# Side-chain swaps in a minibinder against cobalamin adenosyltransferase

The binder covers a mixed surface on cobalamin adenosyltransferase from Gammaproteobacteria: a hydrophobic patch of phenylalanines and leucines, bordered by charged side chains and exposed backbone. All structures and outcomes here are computed, and none rests on a binding measurement.

Target sequence: MLVNDSSLGWETANSIAKAACQYAADNNLRICTWVLDRHGNPLAMQRINNAPMPSTEIARGKAYTAVSFGFGTHLWQERLATKPHLLAGLNVQEGVVMFGGGLPIKHEGVIVGAIGVSGASEAQDQECAEAGIAAITQLSN

Starting binder: SNGMNPVETRQLRAYIERLIAFLAKNLGLSPEEVERMYQIMDELLAKGLREGETAEEVMFEFIDAI

Structure prediction before any mutation:
Amino acid sequence: MLVNDSSLGWETANSIAKAACQYAADNNLRICTWVLDRHGNPLAMQRINNAPMPSTEIARGKAYTAVSFGFGTHLWQERLATKPHLLAGLNVQEGVVMFGGGLPIKHEGVIVGAIGVSGASEAQDQECAEAGIAAITQLSN
Amino acid sequence: SNGMNPVETRQLRAYIERLIAFLAKNLGLSPEEVERMYQIMDELLAKGLREGETAEEVMFEFIDAI
Repeated sequence: MLVNDSSLGWETANSIAKAACQYAADNNLRICTWVLDRHGNPLAMQRINNAPMPSTEIARGKAYTAVSFGFGTHLWQERLATKPHLLAGLNVQEGVVMFGGGLPIKHEGVIVGAIGVSGASEAQDQECAEAGIAAITQLSN
Repeated sequence: SNGMNPVETRQLRAYIERLIAFLAKNLGLSPEEVERMYQIMDELLAKGLREGETAEEVMFEFIDAI
């Protein structure tokens, strides 16, 4: 039996990454962003010059986490606050990042990939990711 | 409709199964603990479909239950 899985295309992924970085630049933020397809394959990466060195791997981890579980990375700490053993069990998994700045990318209700952003505050990273996703809405028009 | 369609449901099941797999590996869960988590997943997916819950709502109910 075969299944059909919609996944993000590379040209749209580039537009998302550019939009996230443009938002960051417009707000004087220096970030790195990764955009992954539905299966976690990297489709686009964009780093603003002088983004903090760790941002590259952290941004990838945020995108990986968002596509692995299907929801934003900002939700983890709050939802696992009463279950510290589960939080510990997930924090040790390579590539999982449980801080805001990772968001799934949806098309018609279905997750087709994810974006991750790092380099600014947690809230600012999430704003950049949201700005990147907003580019899909513009392209749909 | 506002609930999960079949594609969203399949994606959510895969997400929960991945969560179970990471927890089983990283916490050394017994086969009985893993089986119980799958039972909770099945119950909550069925409930979410009946009640028109979003995928996020069902995932968080799963996390709360385990």

The 66-residue binder meets this surface mainly through its first and third helices. Each candidate is built from and compared with the current lead, initially the starting binder. Swaps are always in the binder, and target residues are marked as such.

## Helix 1 and the binder's tail

Q: Do Asn26 to His and Ile66 to Phe together weaken or strengthen association with the target?

A: They are predicted to weaken it. Asn26 hydrogen-bonds to target Gln93 and the backbone of target Gly89, while Ile66 rests on target Leu86. The candidate cannot be placed reliably, so neither larger side chain can be singled out.

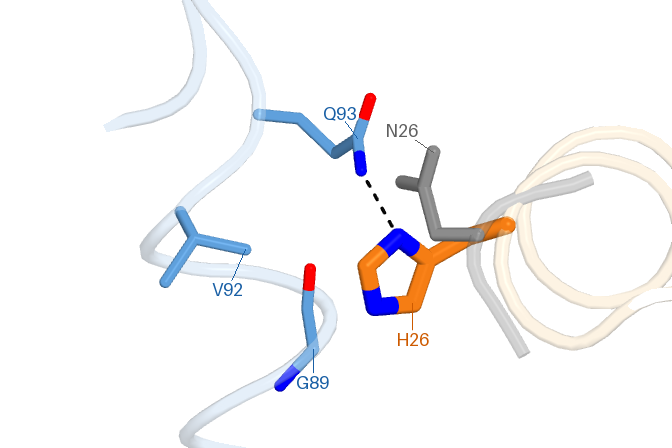
Asn26 to His is shown by target Gly89, Val92 and Gln93, with the old side chain gray, the new one orange and target residues blue. Throughout, dashed lines are the polar contacts of just the one model drawn; the discussion ignores those that don't recur across predictions.

Q: Does Tyr15 to Gly favour or disfavour binding?

A: It strongly favours predicted binding and becomes the current lead. Tyrosine lies against target Ser68, Phe69, Gly70 and Ile111, whereas glycine only grazes the first two. Elsewhere, Glu8 gains target Val110 and Phe22 gains target Val96, suggesting that the bulky ring keeps the helix from settling.

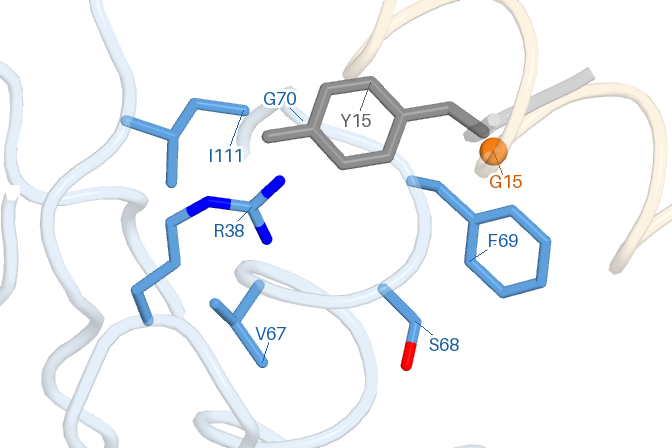
Tyr15 to Gly is shown by target Ser68, Phe69, Gly70 and Ile111.

Q: How does Phe22 to Tyr stack up against the current lead?

A: Roughly level in predicted binding, so Phe22 stays. Both rings contact target Phe69, Leu90, Gln93 and Val96, and the added hydroxyl appears to contribute little.

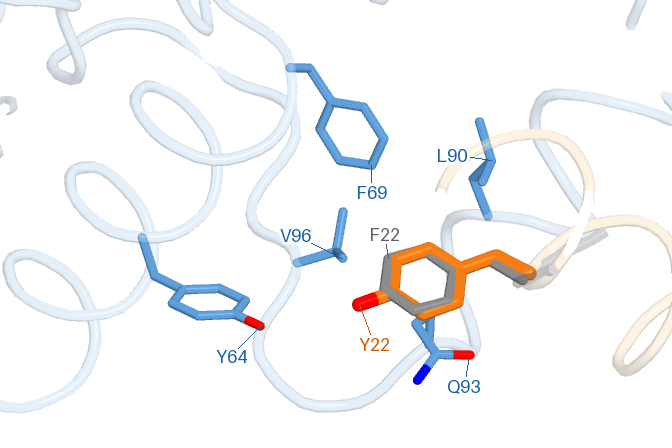
Phe22 to Tyr is shown among target Phe69, Leu90, Gln93 and Val96.

## The hydrophobic patch and its rim

Q: What is the likely consequence of Met59 to Ile for target engagement?

A: Probably much weaker engagement. From helix 3, methionine reaches target Phe69 and Phe71, while isoleucine keeps only the latter. A long, flexible chain may fit these rings better than a branched one.

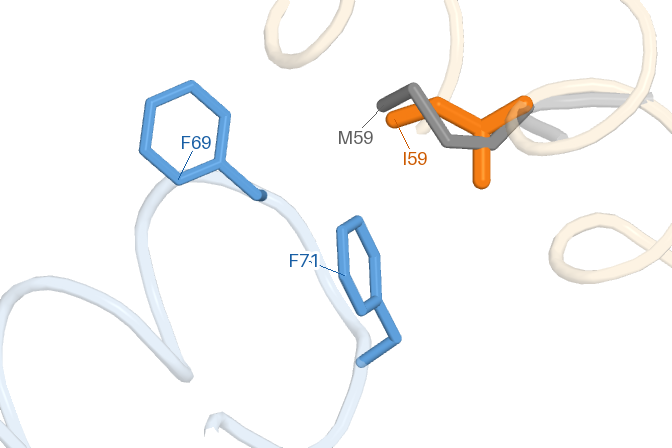
Met59 to Ile is shown beside target Phe69 and Phe71.

Q: Does Ile66 to Val weaken or strengthen association?

A: It is predicted to do neither, and Ile66 stays. The smaller terminal residue still touches target Leu86 and adds a backbone hydrogen bond to target His85, without evident benefit.

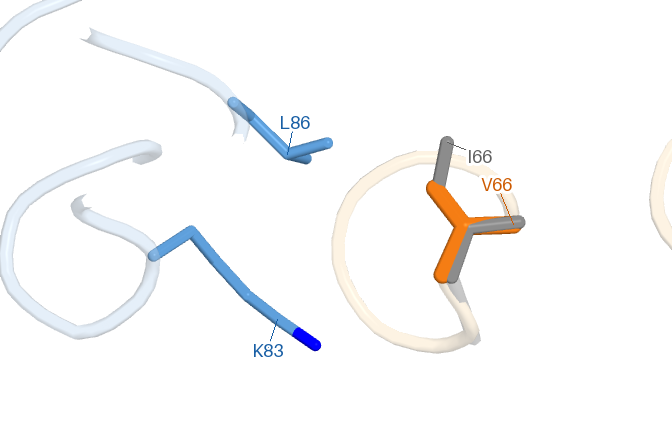
Ile66 to Val is shown near target Lys83 and Leu86.

Q: Does Lys25 to Ser favour or disfavour binding?

A: It disfavours predicted binding. Lysine extends from helix 1 to hydrogen-bond with target Gln93. Serine, presumably too short to span the gap, makes no lasting contact.

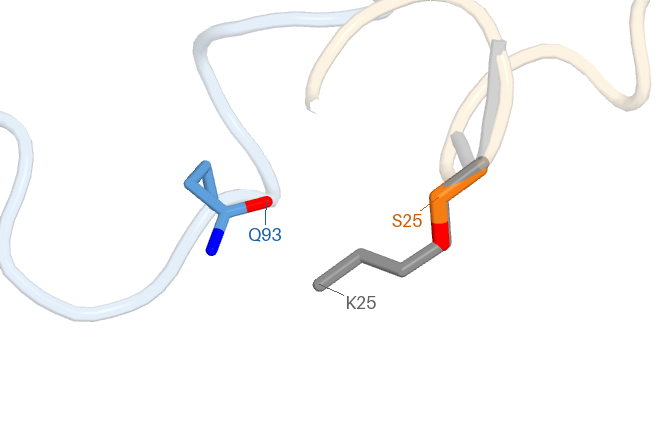
Lys25 to Ser is shown with target Gln93.

Q: How does Phe22 to Gly compare with the current lead?

A: Far behind it in predicted binding. The ring's packing gives way to faint contact with target Gly89 and Gln93, and the binder shifts. Val7 and Glu8 leave target Val110, turning to target Arg38 and Ile111 respectively. Position 22 seems to need enough bulk to hold the helix in place.

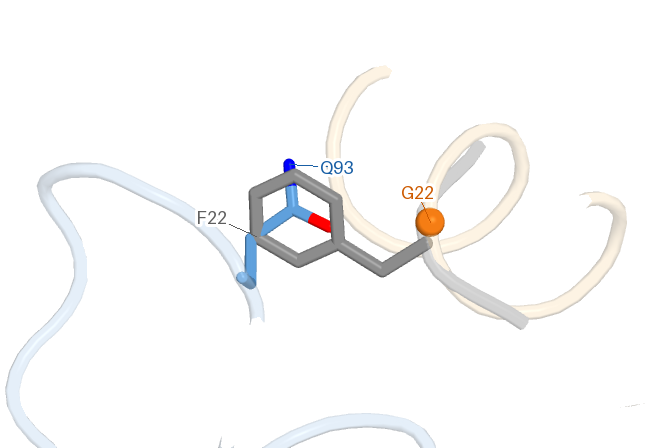
Phe22 to Gly is shown near target Gln93, with the old binder laid onto the new pose.

Q: What should Met59 to Leu do to target engagement?

A: Probably weaken it greatly. Like isoleucine, leucine keeps target Phe71 but loses target Phe69. Hydrophobicity alone seems insufficient here, which again points to methionine's reach and shape.

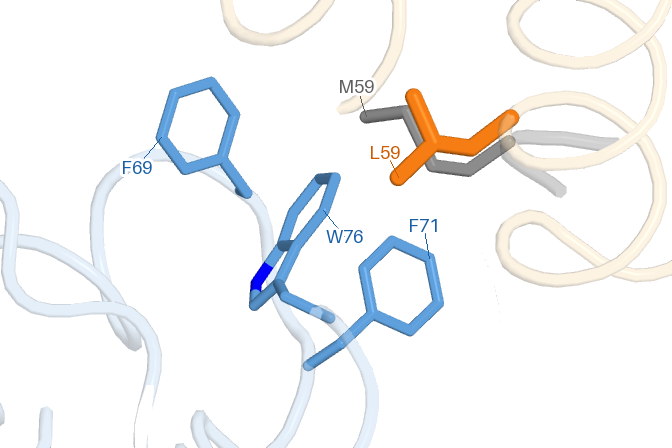
Met59 to Leu is shown among target Phe69, Phe71 and Trp76.

## Polar contacts along helix 1 and the end of helix 3

Q: Do Gln11 to Glu and Ile63 to Trp together weaken or strengthen association?

A: They sharply weaken predicted association, and no reliable bound arrangement emerges. In the current lead, Gln11 touches target Arg38 and hydrogen-bonds to the backbone of target Ile111, while Ile63 meets target Phe71. Glutamate lacks glutamine's hydrogen-bond donor and tryptophan may crowd the patch, but their effects cannot be separated.

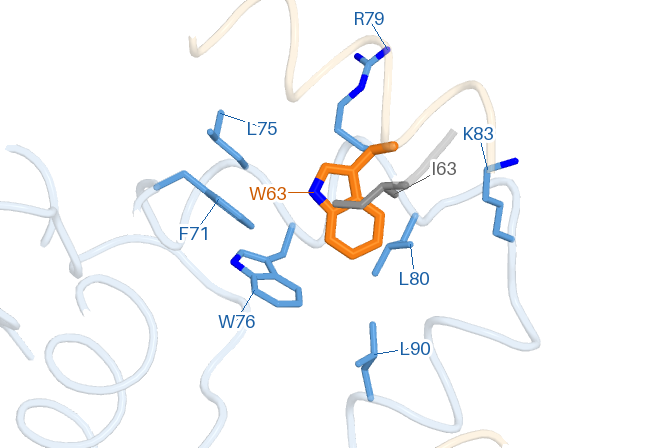
Ile63 to Trp is shown among target Phe71, Trp76, Arg79 and Leu80.

Q: Does pairing Arg18 to Asn with Asn26 to Thr favour or disfavour binding?

A: It heavily disfavours predicted binding. Asn18 keeps the hydrogen bond to the backbone of target Ser68, but its packing moves to target Phe69. Thr26 keeps the bond to target Gly89 and loses the one to target Gln93. Lys25 also loses that partner, and Phe22 leaves target Leu90. The thinner polar network may matter, though either swap could be responsible.

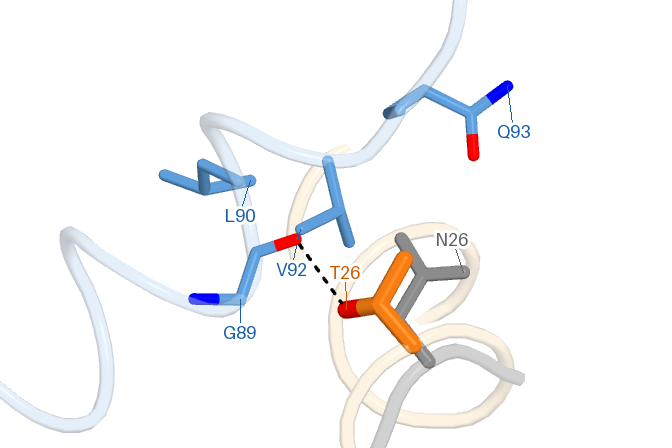
Asn26 to Thr is shown by target Gly89, Leu90, Val92 and Gln93.

Q: How does Arg10 to Ala with Gly15 to Gln stack up against the current lead?

A: Behind it in predicted binding. Alanine gives up a salt bridge with target Asp5 and a hydrogen bond to the backbone of target Asn4. Gln15 rests on target Phe69, which glycine only brushes, while Glu8 loses target Val110. Lost charge pairing, renewed bulk or both could explain the decline.

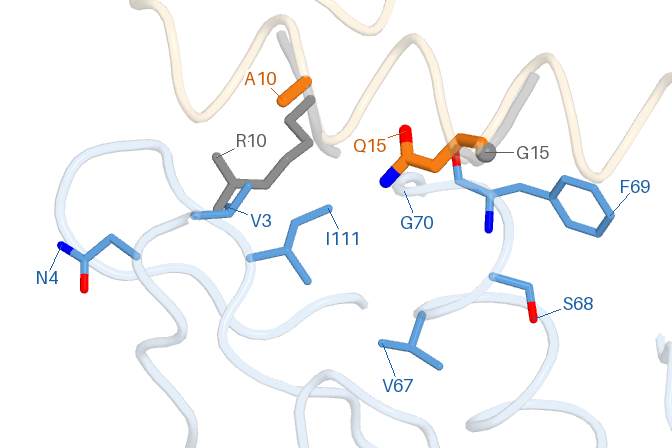
Arg10 to Ala and Gly15 to Gln are shown with target Val3, Asn4, Ser68 and Phe69.

Q: What is the likely consequence of Asn5 to Ser with Ile66 to Val?

A: Probably no change in engagement, and neither swap is kept. In the opening loop, Asn5 only skims target Glu108 and Val110, so serine's lack of contact seems to cost little. Val66 again retains target Leu86 and adds a backbone hydrogen bond to target His85.

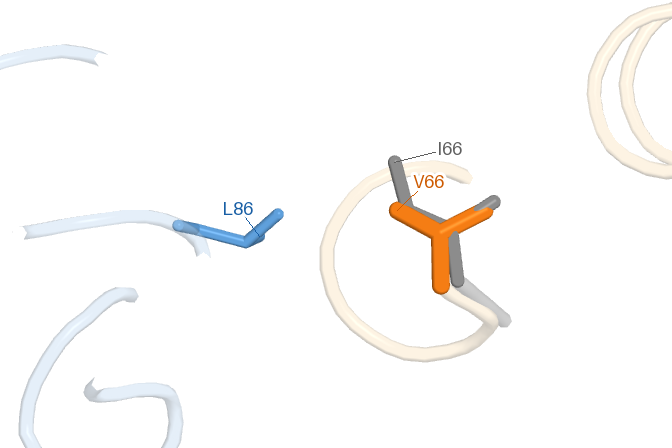
Ile66 to Val is shown against target Leu86.

Q: Does Asp64 to Leu weaken or strengthen association?

A: It is predicted to weaken it greatly. The backbone hydrogen bond to target Lys83 survives, but Phe60 loses target Leu75. These contacts hardly explain so large a drop, though an acid plausibly suits the positive charges of target Arg79 and Lys83 better than leucine does.

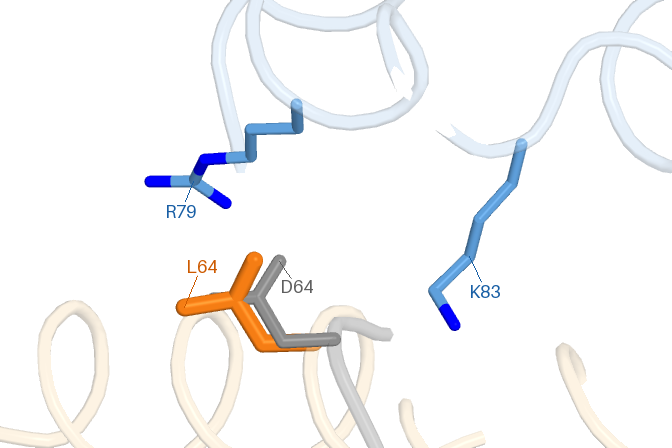
Asp64 to Leu is shown near target Arg79 and Lys83.

Q: Does pairing Glu8 to Gln with Ala14 to Glu favour or disfavour binding?

A: It favours predicted binding, and both swaps join Gly15 in the current lead. Gln8 still touches target Gly109 and Val110 and adds a hydrogen bond to the former's backbone. Where alanine has no stable contact, Glu14 forms a salt bridge with target Arg38. Ile63 also gains target Trp76. Both new polar bonds could help, but neither is tested alone.

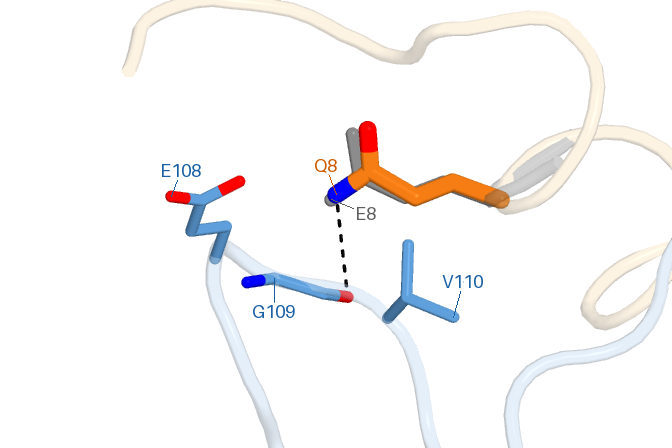
Glu8 to Gln is shown beside target Glu108, Gly109 and Val110.

## Around target Phe69 and Phe71

Q: How does Phe22 to Ile compare with the current lead?

A: Ahead of it in predicted binding, so Ile22 is carried forward. It keeps target Phe69 and Gln93 but drops target Leu90 and Val96, and Leu23 also loses target Leu90. The contacts do not explain the gain, although a compact hydrophobic side chain may fit more comfortably.

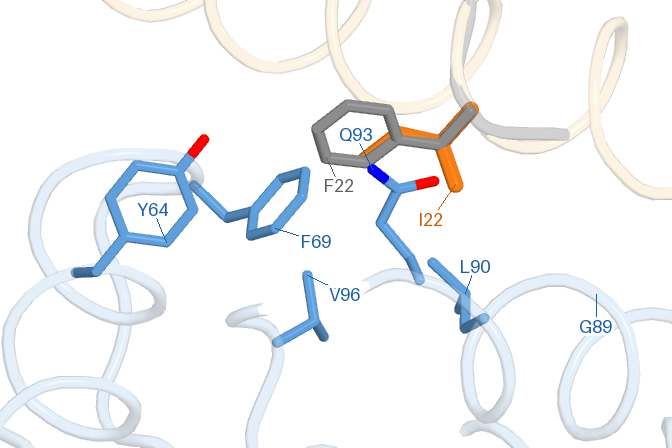
Phe22 to Ile is shown among target Phe69, Leu90, Gln93 and Val96.

Q: What should Ile22 to Ala do to target engagement?

A: Probably weaken it. Alanine touches target Gln93 but no longer reaches target Phe69. Although Leu23 regains target Leu90, Lys25 loses its bond to target Gln93, Leu27 leaves target His85, and Ile63 leaves target Trp76. Like glycine, alanine seems too small here.

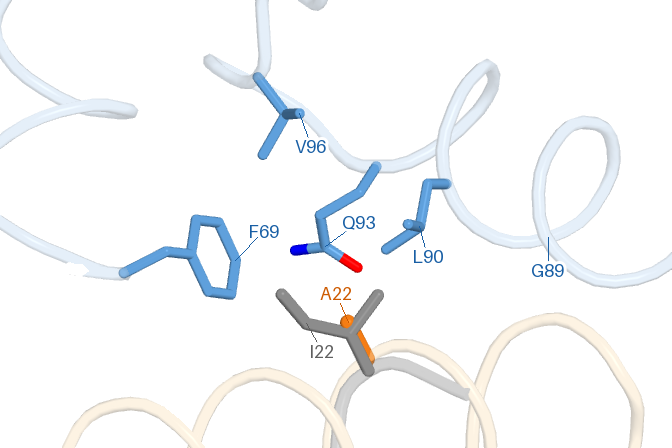
Ile22 to Ala is shown among target Phe69, Gly89, Leu90 and Gln93.

Q: Does Phe60 to Tyr weaken or strengthen association?

A: It weakens predicted association. This helix 3 ring keeps target Leu75 and Arg79 but loses target Phe71, and Asp64 loses its salt bridge with target Arg79. Accommodating the polar hydroxyl may displace the ring.

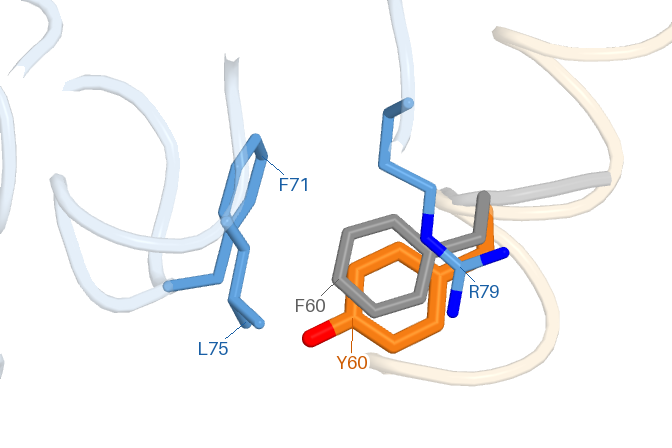
Phe60 to Tyr is shown by target Phe71, Leu75 and Arg79.

## The whole interface

The best design combines Glu8 to Gln, Ala14 to Glu, Tyr15 to Gly and Phe22 to Ile. It is far ahead of the start in predicted binding, and its interface is modelled with confidence.

Final binder: SNGMNPVQTRQLREGIERLIAILAKNLGLSPEEVERMYQIMDELLAKGLREGETAEEVMFEFIDAI

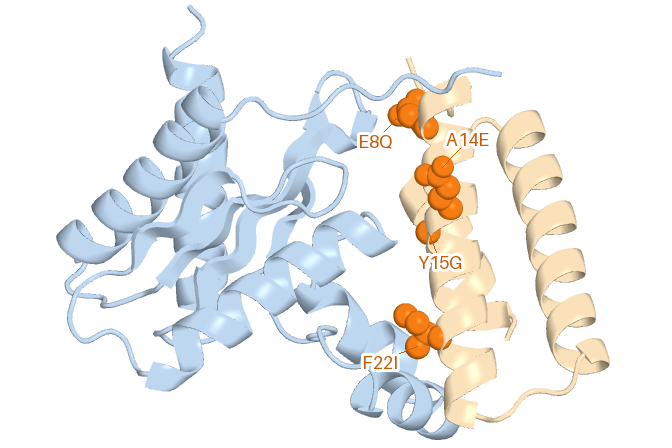
The final complex shows the target in pale blue and the binder in pale orange, with side chains that differ from the start as orange spheres.

Along helix 1, the predictions favour glycine over tyrosine at position 15 and a substantial hydrophobic residue at 22, where isoleucine does best. Polar side chains flank these positions. Gln8, Gln11 and Arg18 bond to target backbone, Arg10 and Glu14 pair with target Asp5 and Arg38, and Lys25 and Asn26 hold target Gln93. Of these polar residues, only Lys25 is tested alone.

On helix 3, the predictions favour Met59 and Phe60 against target Phe71, with Ile63 alongside and Asp64 near target Arg79. Methionine's reach remains a tentative explanation, since the final model lacks its contact with target Phe69. Positions 5 and 66 tolerate modest swaps. The changes to avoid, by these predictions, are branched replacements for Met59, a hydroxyl on Phe60, leucine at 64, serine at 25 and very small residues at 22.